Side-chain replacements in a minibinder for an ACT domain protein

A tyrosine on one of the target's helices is the landmark of this site, which also takes in a neighbouring strand and its flanking loops. The target is an ACT domain protein from Bacillota, and the binder is a 66-residue minibinder with a short strand and two helices.

Target sequence: MEKINFYLINASIVPDIYKKVITAKSLLASGKAKSASQAAKMADISRSAYYKYKDAIFEYHGDDSSDTATINAKLMDNAGVLSSLMNELYKAGANVLSVNQSVPIHSVADVSVTVQIAEMTATKQELLNSIKEIDGVNSVVLS

Starting binder: DAVERFQLPAPPAEDIAELQSLRREVRREPNSPELRRRLEEAIQRLIEYWDRRWREFRRFWRRRRR

The two are predicted to dock like this:
Amino acid sequence: MEKINFYLINASIVPDIYKKVITAKSLLASGKAKSASQAAKMADISRSAYYKYKDAIFEYHGDDSSDTATINAKLMDNAGVLSSLMNELYKAGANVLSVNQSVPIHSVADVSVTVQIAEMTATKQELLNSIKEIDGVNSVVLS
Amino acid sequence: DAVERFQLPAPPAEDIAELQSLRREVRREPNSPELRRRLEEAIQRLIEYWDRRWREFRRFWRRRRR
């Protein structure tokens, strides 16, 4: 896949299906839904639609002062790898808000960690470098 | 088309609030060994929480593999 670009789009012109995807993501994040299937049902969309758009459509809060970031990492299916990642995040002053992971494929799991970074003492680059040094982390991207 | 993702259950709200409160207290009193010890303990509880939930998910996934 080529480089992926993002655009900001006025919510008033966004098709309802994308708004429903955002609602489903919010239901999962708040804990009101316990699974993607439940969240999709509550938001009145199919599971297929949810998965098609969930990583492509995001709500933008331009004036929201909460600094959050998403760390996307590929973790080996080994004991201690997640706890090492969490240790680096908390040591840097980040607060972990949520963890989403895929079913492991070929002994590797895709993990998305949403963190609050407003009070982080390390720079984003310093944090990324620390995470890359963890045994069992194959790749990491901050978005 | 997209890989299905599953959210781990959130930690108890009181553990999150304690961490946030302790970070604020340490900023106000950075030379307090007691506050720093409590902060470290709060962090370790959260790390252990996430590690436990990760292990539970991995066991669940193994049962669903075909």
């Amino acid at each position: 896949m080529e480089k992926i670009n993002f655009y900001l789009i006025n919510a008033s012109i966004v098709p309802d299906i994308y708004k429903k995807v955002i609602t489903a993501k919010s239901l999962l994040a708040s804990g009101k839904a316990k699974s993607a299937s439940q969240a999709a049902k509550m938001a009145d969309i199919s599971r297929s639609a949810y998965y098609k758009y969930k990583d492509a459509i995001f709500e933008y809060h331009g004036d929201d002062s909460s600094d959050t970031a998403t760390i996307n990492a590929k973790l080996m299916d080994n004991a201690g790898v997640l706890s090492s990642l969490m240790n680096e995040l908390y040591k840097a002053g980040a607060n972990v808000l949520s963890v989403n992971q895929s079913v492991p494929i070929h002994s590797v799991a895709d993990v998305s960690v949403t963190v609050q970074i407003a009070e982080m003492t390390a720079t984003k680059q310093e944090l990324l470098n620390s995470i890359k040094e963890i045994d069992g982390v194959n790749s990491v991207v901050l978005s | 088309d997209a890989v299905e993702r599953f959210q781990l259950p959130a930690p108890p709200a009181e553990d999150i609030a304690e961490l946030q409160s302790l970070r604020r207290e340490v900023r106000r009193e950075p030379n307090s060994p007691e506050l720093r010890r409590r902060l470290e303990e709060a962090i370790q509880r959260l790390i252990e929480y996430w590690d436990r939930r990760w292990r539970e998910f991995r066991r669940f996934w193994r049962r669903r593999r075909r």

All structures and binding outcomes here come from a predictive model, and none is measured. Each step makes replacements in the parent, the best design so far. Residues belong to the binder unless marked as the target's.

1. Should Glu4 to Leu, Arg5 to Leu, Leu19 to Gln and Ile47 to Met together be considered a gain-of-binding variant? Prediction: No, it loses binding by a wide margin. On the binder's strand, Arg5 lies against target Gln101 and hydrogen-bonds to target Ser112, whereas leucine, with no polar tip, meets target Phe6 and Asn100. In the second helix, Met47 lacks isoleucine's contacts with target Ser83 and Met86. Either change could contribute, and the starting design remains the parent.

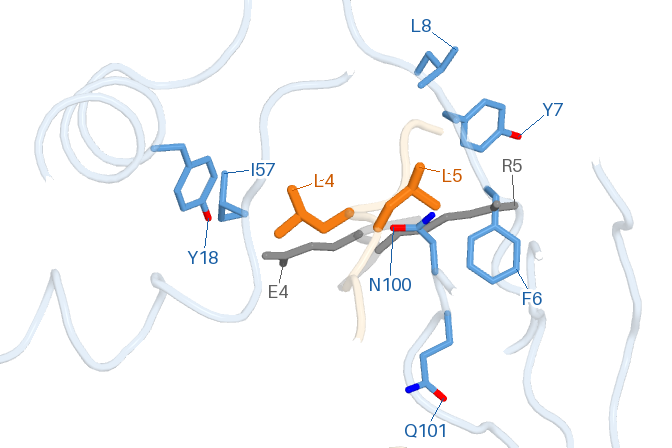
Arg5 to Leu and Glu4 to Leu near target Phe6, Asn100 and Gln101, with the old binder overlaid on the new pose, old side chains gray, new ones orange and target residues blue. Throughout, dashed lines are the polar contacts of just the one model drawn; a bond that most other predictions lack is treated as absent in the text.

2. Does the variant with Arg27 to Thr and Phe57 to Gln outperform the parent? Prediction: No, binding is on par, so the parent stays. In the first helix, Thr27 gives up a salt bridge to target Glu119. In the second, Gln57 only grazes target Gln101, where phenylalanine rests against target Gln101 and Ser102. New hydrogen bonds elsewhere, including one from Trp54 to target Gln101, may compensate.

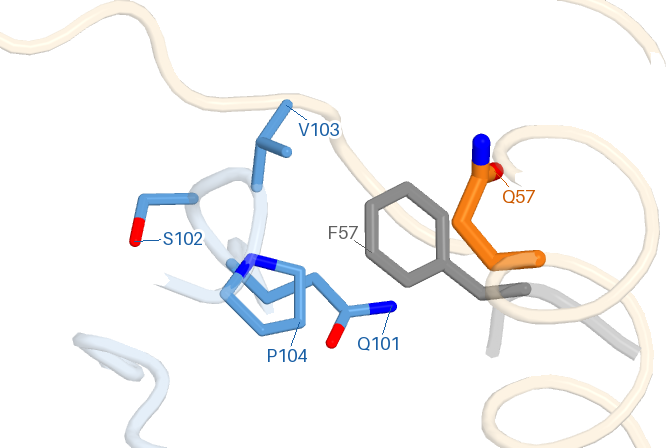
Phe57 to Gln beside target Gln101, Ser102, Val103 and Pro104.

3. Is Glu4 to Ala with Ile47 to Val beneficial, detrimental or neutral? Prediction: Beneficial, and this becomes the parent. The smaller Val47 keeps isoleucine's contacts with target Ser83, Met86, Asn87 and Tyr90, while loop position 4 still only skims the target. Gln44 gains a hydrogen bond to target Asn87, and Trp54 trades target Ala109 for Leu75. The second helix may settle more comfortably, but neither replacement can be credited alone.

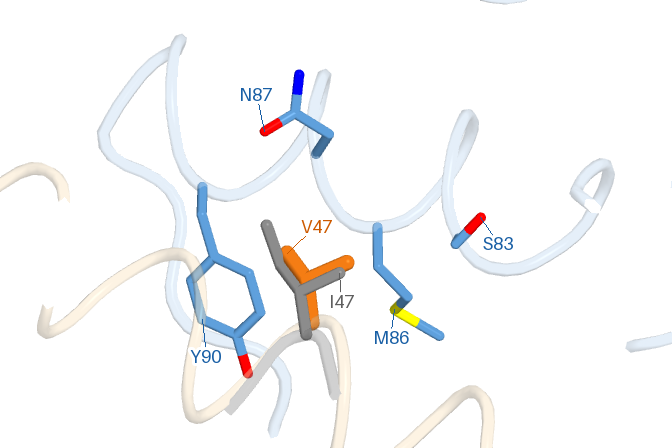
Ile47 to Val among target Ser83, Met86, Asn87 and Tyr90.

4. Should Arg23 to His be considered a gain-of-binding variant? Prediction: No, it loses binding and is dropped. From the first helix, arginine hydrogen-bonds to the backbone of target Tyr90, Gly93 and Ala94. The shorter histidine still touches target Gly93 but keeps only the bond to target Tyr90. Farther away, Arg5 and Phe6 lose hydrogen bonds to target Ser112 and Gln101, so the cost in this parent may not be purely local.

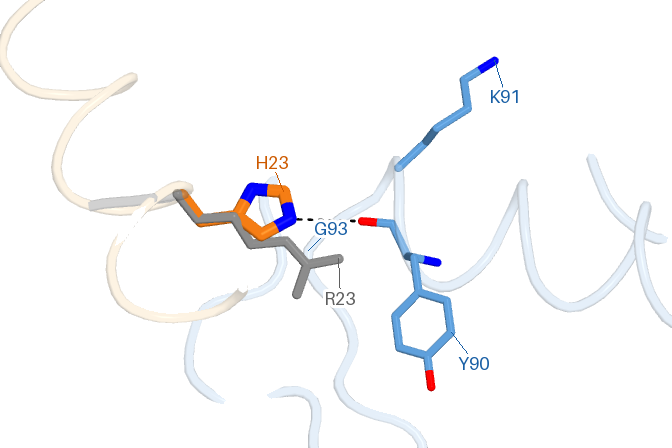
Arg23 to His near target Tyr90, Lys91 and Gly93, with the old binder overlaid on the new pose.

5. Do Asp1 to Asn, Gln7 to Asn, Gln20 to Glu and Arg23 to Gln together outperform the parent? Prediction: No, they perform on par and are not kept. Position 1 stays free of the target, position 20 remains marginal, and Asn7 preserves the hydrogen bond to target Asn100. Gln23 exchanges arginine's bonds to the target backbone for one to target Asn95. New bonds from Arg5 to target Asn100 may help balance this.

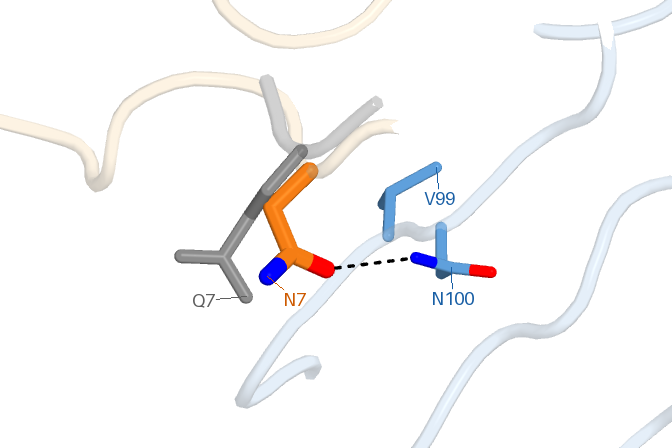
Gln7 to Asn beside target Val99 and Asn100, with the old binder overlaid.

6. Which label fits Trp50 to Phe: beneficial, detrimental or neutral? Prediction: Detrimental, so tryptophan stays. From the second helix, either ring sits against target Met86, Tyr90, Val96 and Val99. Phenylalanine, however, has no ring NH and loses the hydrogen bond to target Tyr90. That bond, the larger ring surface or both probably suit this greasy patch.

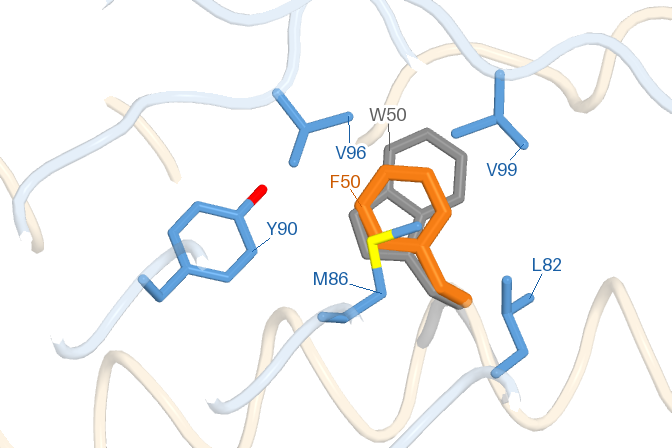
Trp50 to Phe among target Leu82, Met86, Tyr90, Val96 and Val99, with the old binder overlaid.

7. Does Arg23 to His with Trp61 to Ile count as a gain of binding? Prediction: No, the pair loses binding and is discarded. His23 again lacks arginine's bonds to the backbone of target Gly93 and Ala94. Late in the second helix, Ile61 touches target Val103 as tryptophan does. Since His23 alone already sets this parent back, the result says little about isoleucine.

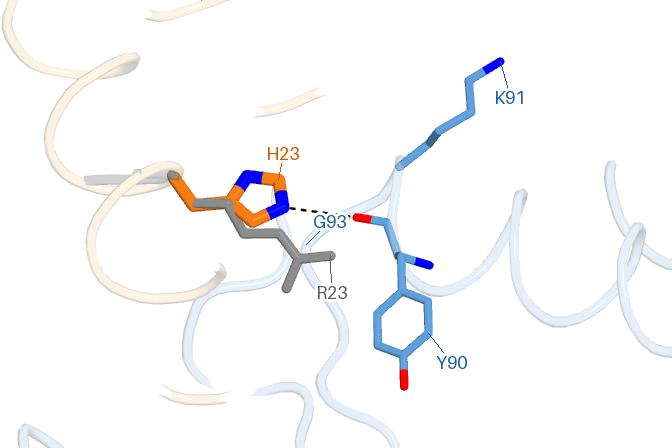
Arg23 to His beside target Tyr90, Lys91 and Gly93, with the old binder overlaid.

8. Is it correct to say that Arg62 to Ile outperforms the parent? Prediction: No, performance is on par, and arginine stays. Near the end of the second helix, Arg62 forms a salt bridge with target Asp77, while isoleucine finds no lasting partner. The bridge appears to add little, as is common for charge pairs open to water.

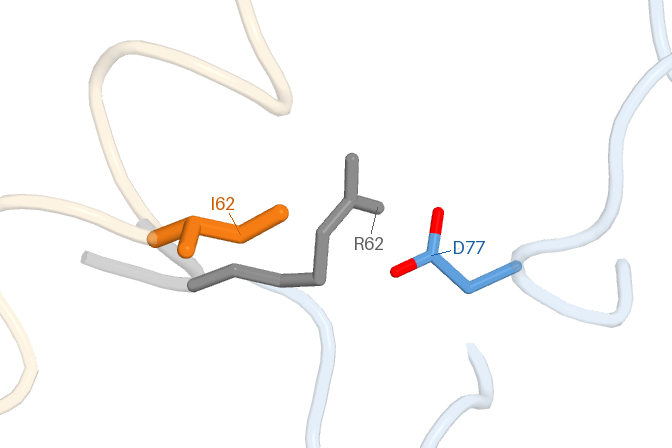
Arg62 to Ile near target Asp77.

9. Is Ile16 to Met beneficial, detrimental or neutral? Prediction: Neutral, leaving the parent unchanged. Isoleucine in the first helix brushes target Asn95, and methionine brushes target Val96 instead. Neither hydrophobic side chain engages the target closely, which probably explains the indifference.

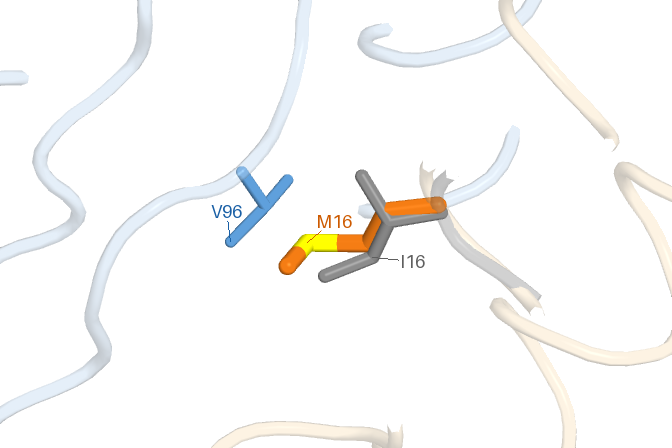
Ile16 to Met near target Val96, with the old binder overlaid.

10. Should Val47 to Thr, Asp51 to Pro, Phe57 to Asn and Arg62 to Ala together be considered a gain-of-binding variant? Prediction: No, it loses a great deal of binding and is rejected. Thr47 lacks valine's contacts with target Ser83 and Tyr90, Asn57 lets go of target Gln101 through Val103, and Ala62 cannot pair with target Asp77. Pro51 adds target Ala79 and Leu82 to aspartate's contact with target Ser83, but proline has no backbone NH and may strain the second helix. The individual costs cannot be separated.

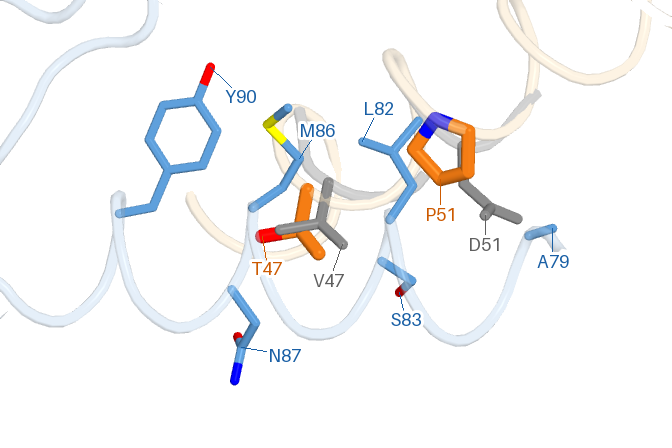
Val47 to Thr and Asp51 to Pro along target Ala79, Leu82, Ser83, Met86, Asn87 and Tyr90.

11. Does Ala10 to Leu outperform the parent in binding the target? Prediction: Yes, it does, and it becomes the new parent. In the loop after the binder's strand, alanine makes no lasting contact, whereas leucine reaches target Leu97. Burying these nonpolar side chains together is a plausible source of the gain. The second helix also adjusts, with new hydrogen bonds from Asp51 to target Ser83 and from Trp54 to the backbone of target Asn78.

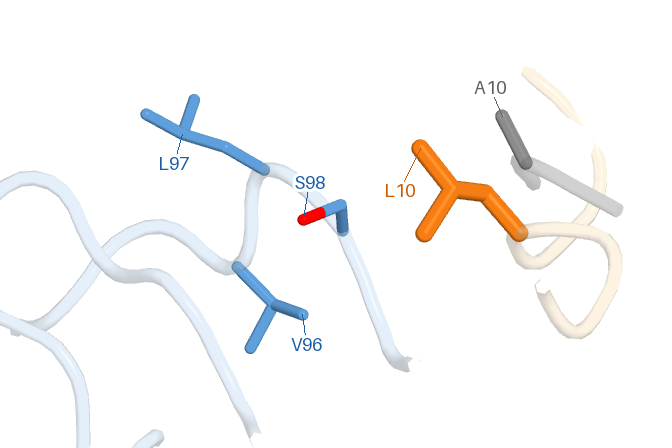
Ala10 to Leu beside target Val96, Leu97 and Ser98.

12. Taken together, are Leu10 to Ala, Phe57 to Arg, Trp61 to Ala and Arg64 to Leu beneficial, detrimental or neutral? Prediction: Detrimental, and none is kept. Ala10 surrenders target Leu97, undoing the previous step. In this parent Trp61 spreads over target residues including Met76, Asp77, Pro104 and Ala109, a surface alanine cannot cover. Arg57 retains only a faint touch on target Gln101, and Leu64 loses target Val103. Lost nonpolar contact at several places probably adds up.

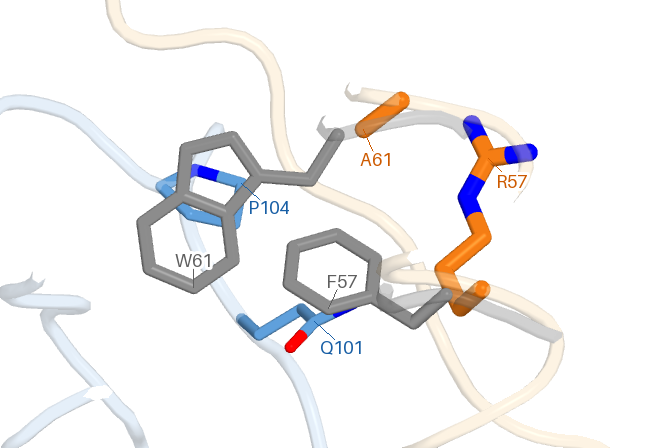
Trp61 to Ala and Phe57 to Arg near target Gln101 and Pro104, with the old binder overlaid.

13. Do Ala4 to Tyr, Gln7 to Lys, Trp50 to Thr and Arg58 to His make a gain-of-binding variant? Prediction: No, binding falls sharply, and the parent stands. Small Thr50 still meets target Leu82 and Met86 but no longer reaches target Tyr90 or Val99. His58 hydrogen-bonds to target Asp77 without arginine's salt bridge, Tyr4 loses a backbone bond to target Val103, and Lys7 loosens from target Asn100. Step 6 makes position 50 a likely contributor, though its share is unknown.

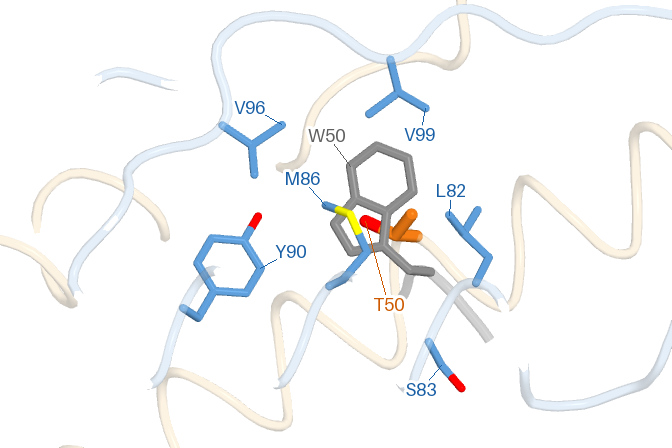
Trp50 to Thr among target Leu82, Met86, Tyr90 and Val99.

14. Is it correct to say that Phe57 to Tyr outperforms the parent? Prediction: No, the two are on par, and the parent is retained. Tyrosine keeps phenylalanine's contacts with target Gln101, Pro104 and Ala109 and adds a hydrogen bond to the backbone of target Ser102. That bond may only repay the cost of taking the hydroxyl out of water.

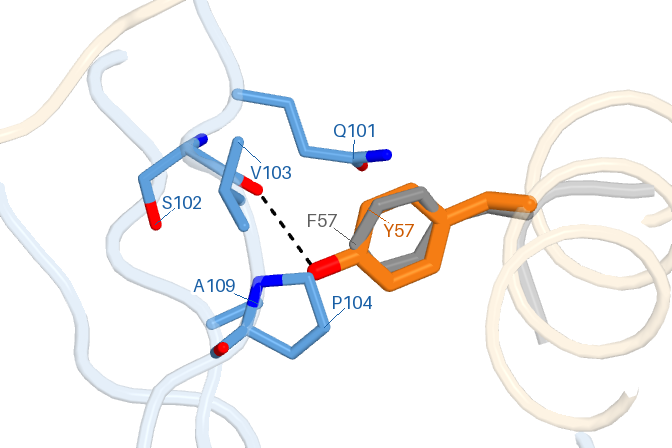
Phe57 to Tyr beside target Gln101, Ser102, Pro104 and Ala109.

15. In the parent that now carries Leu10, is Arg23 to His beneficial, detrimental or neutral? Prediction: Neutral, and it is not adopted at this step. Histidine keeps the bond to the backbone of target Tyr90 and loses the one to target Ala94. Meanwhile Ala17 and Arg24 find target Phe58 and His61, respectively. The contrast with step 4 suggests that a replacement's cost depends on the rest of the binder.

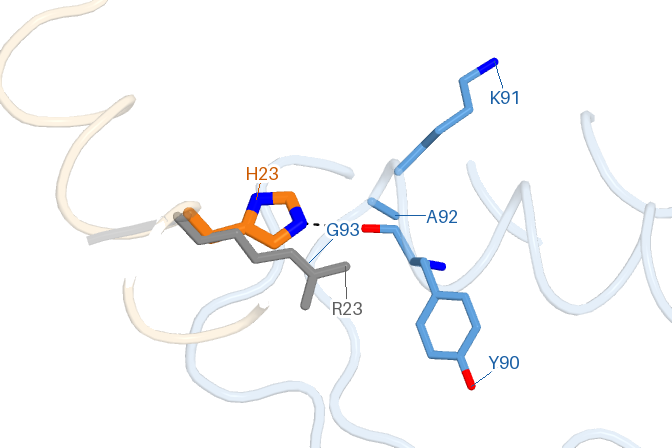
Arg23 to His near target Tyr90 through Gly93, with the old binder overlaid.

16. Should Ala4 to Ile be considered a gain-of-binding variant? Prediction: No, binding is neutral, so alanine stays. Both residues form a backbone-to-backbone hydrogen bond with target Val103, and isoleucine also leans against that valine. The extra nonpolar contact, near the binder's tip, seems to be worth little.

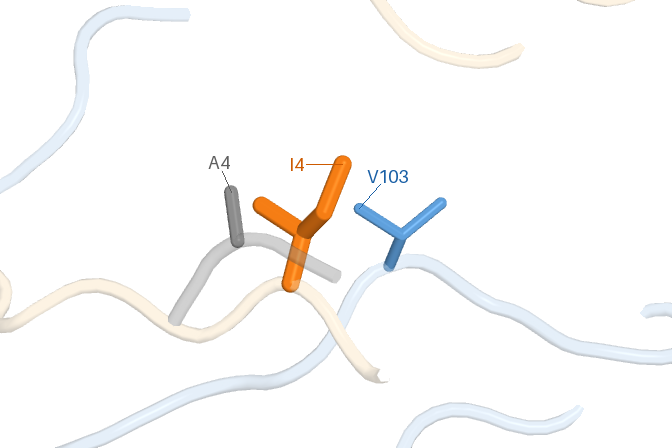
Ala4 to Ile beside target Val103, with the old binder overlaid.

17. Do Ala4 to Leu, Arg23 to Lys, Phe57 to Gln and Phe60 to Val together outperform the parent? Prediction: No, they are on par, and none is carried forward. Leu4 behaves much as isoleucine does at target Val103. Lys23 swaps arginine's hydrogen bonds for one to the backbone of target Gly93 and a salt bridge to target Glu119. Position 60 stays clear of the target, and Gln57 loses target Pro104 and Ala109. As in step 2, the ring at 57 appears dispensable.

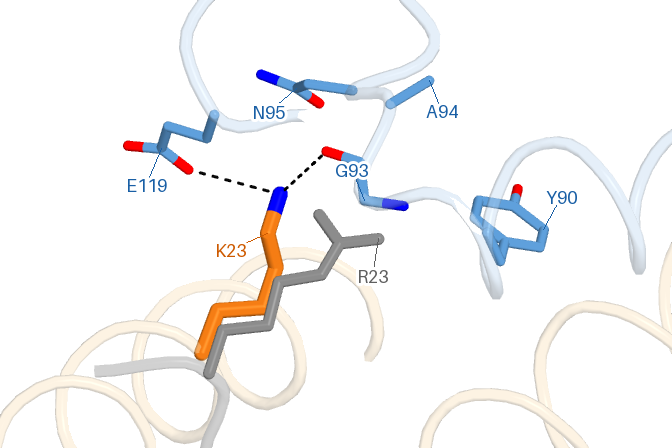
Arg23 to Lys among target Tyr90, Gly93, Ala94, Asn95 and Glu119.

18. Which label fits Leu8 to Tyr, Leu19 to His, Arg23 to His and Phe57 to Tyr together: beneficial, detrimental or neutral? Prediction: Beneficial, and all four enter the parent. Just past the strand, Tyr8 keeps leucine's backbone pairing with target Val99, reaches target Leu82 and hydrogen-bonds to target Gln101. In the first helix, His19 preserves leucine's contact with target Tyr90 and bonds to its backbone, a role Arg23 fills in the previous parent. His23 turns to target Thr121 and the backbone of target Glu119, while Tyr57 stays against target Gln101 and Pro104. His23 and Tyr57 are each neutral alone in that parent, so the gain probably involves Tyr8, His19 or cooperation within the set.

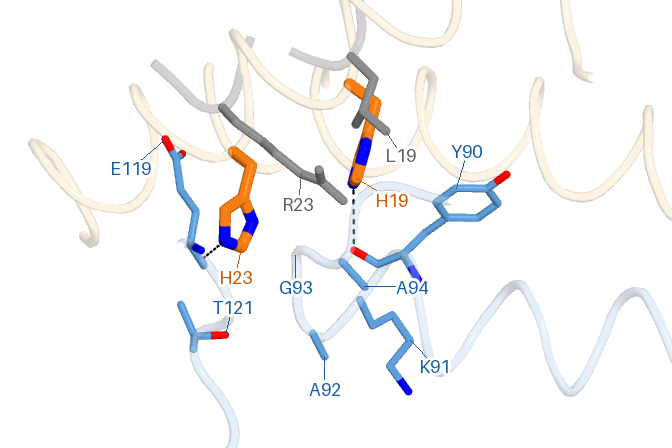
Arg23 to His and Leu19 to His near target Tyr90, Gly93, Glu119 and Thr121.

19. Does Val3 to Glu with Ala4 to Ile count as a gain of binding? Prediction: No, binding is neutral, and the parent stays. In the opening loop, Glu3 gives up valine's contacts with target Ser102 and Ile105 and brings a negative charge near target Asp110, which is also negative. Ile4 touches target Val103 but loses the backbone bond. New hydrogen bonds from Arg5 and Gln7 to the target may offset these drawbacks.

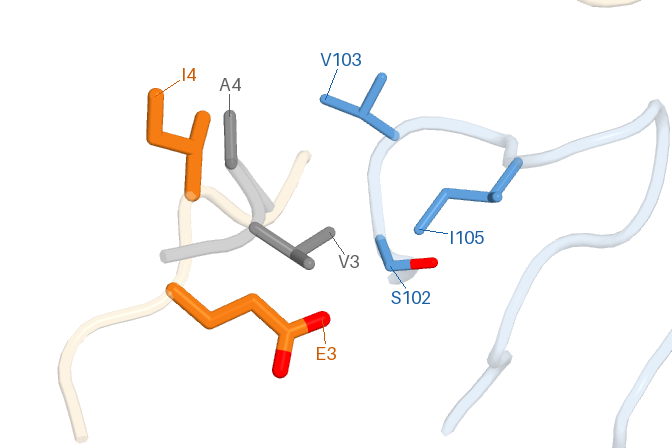
Ala4 to Ile and Val3 to Glu beside target Ser102, Val103 and Ile105.

The best design overall comes from step 18 and is predicted to bind far better than the start, with a confidently modelled interface. It carries Glu4 to Ala, Leu8 to Tyr, Ala10 to Leu, Leu19 to His, Arg23 to His, Ile47 to Val and Phe57 to Tyr.

Final binder: DAVARFQYPLPPAEDIAEHQSLHREVRREPNSPELRRRLEEAIQRLVEYWDRRWREYRRFWRRRRR

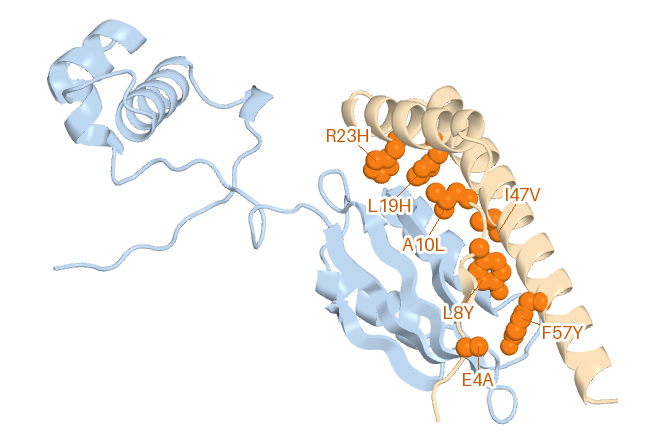
The whole final complex, with the target pale blue, the binder pale orange and side chains that differ from the start as orange spheres.

What does this target want from a binder? The predictions favor nonpolar cover for target Met86, Tyr90 and Val99, centred on Trp50, whose large ring also donates a hydrogen bond. They also favor leucine at position 10, long enough to reach target Leu97. These two choices have the clearest support, since each is tested alone. Val47 with Ala4 is favored as a pair, and the polar rings Tyr8, His19, His23 and Tyr57 as a group.

Around this core, the modelled interface pairs the backbones of Phe6 and Tyr8 with target Gln101 and Val99. Trp54 lies against target Leu75 and Leu82, Arg58 pairs with target Asp77, and Trp61 covers target Val103 and Pro104, though no step isolates their worth. Positions 4, 16, 57 and 62 tolerate some change, and position 23 takes several hydrogen-bonding side chains, depending on context.

The predictions argue against shrinking Trp50 or Leu10 and, less directly, against proline within the second helix or stripping away Arg5 or Trp61. An added hydrogen bond or peripheral contact does not by itself ensure better predicted binding.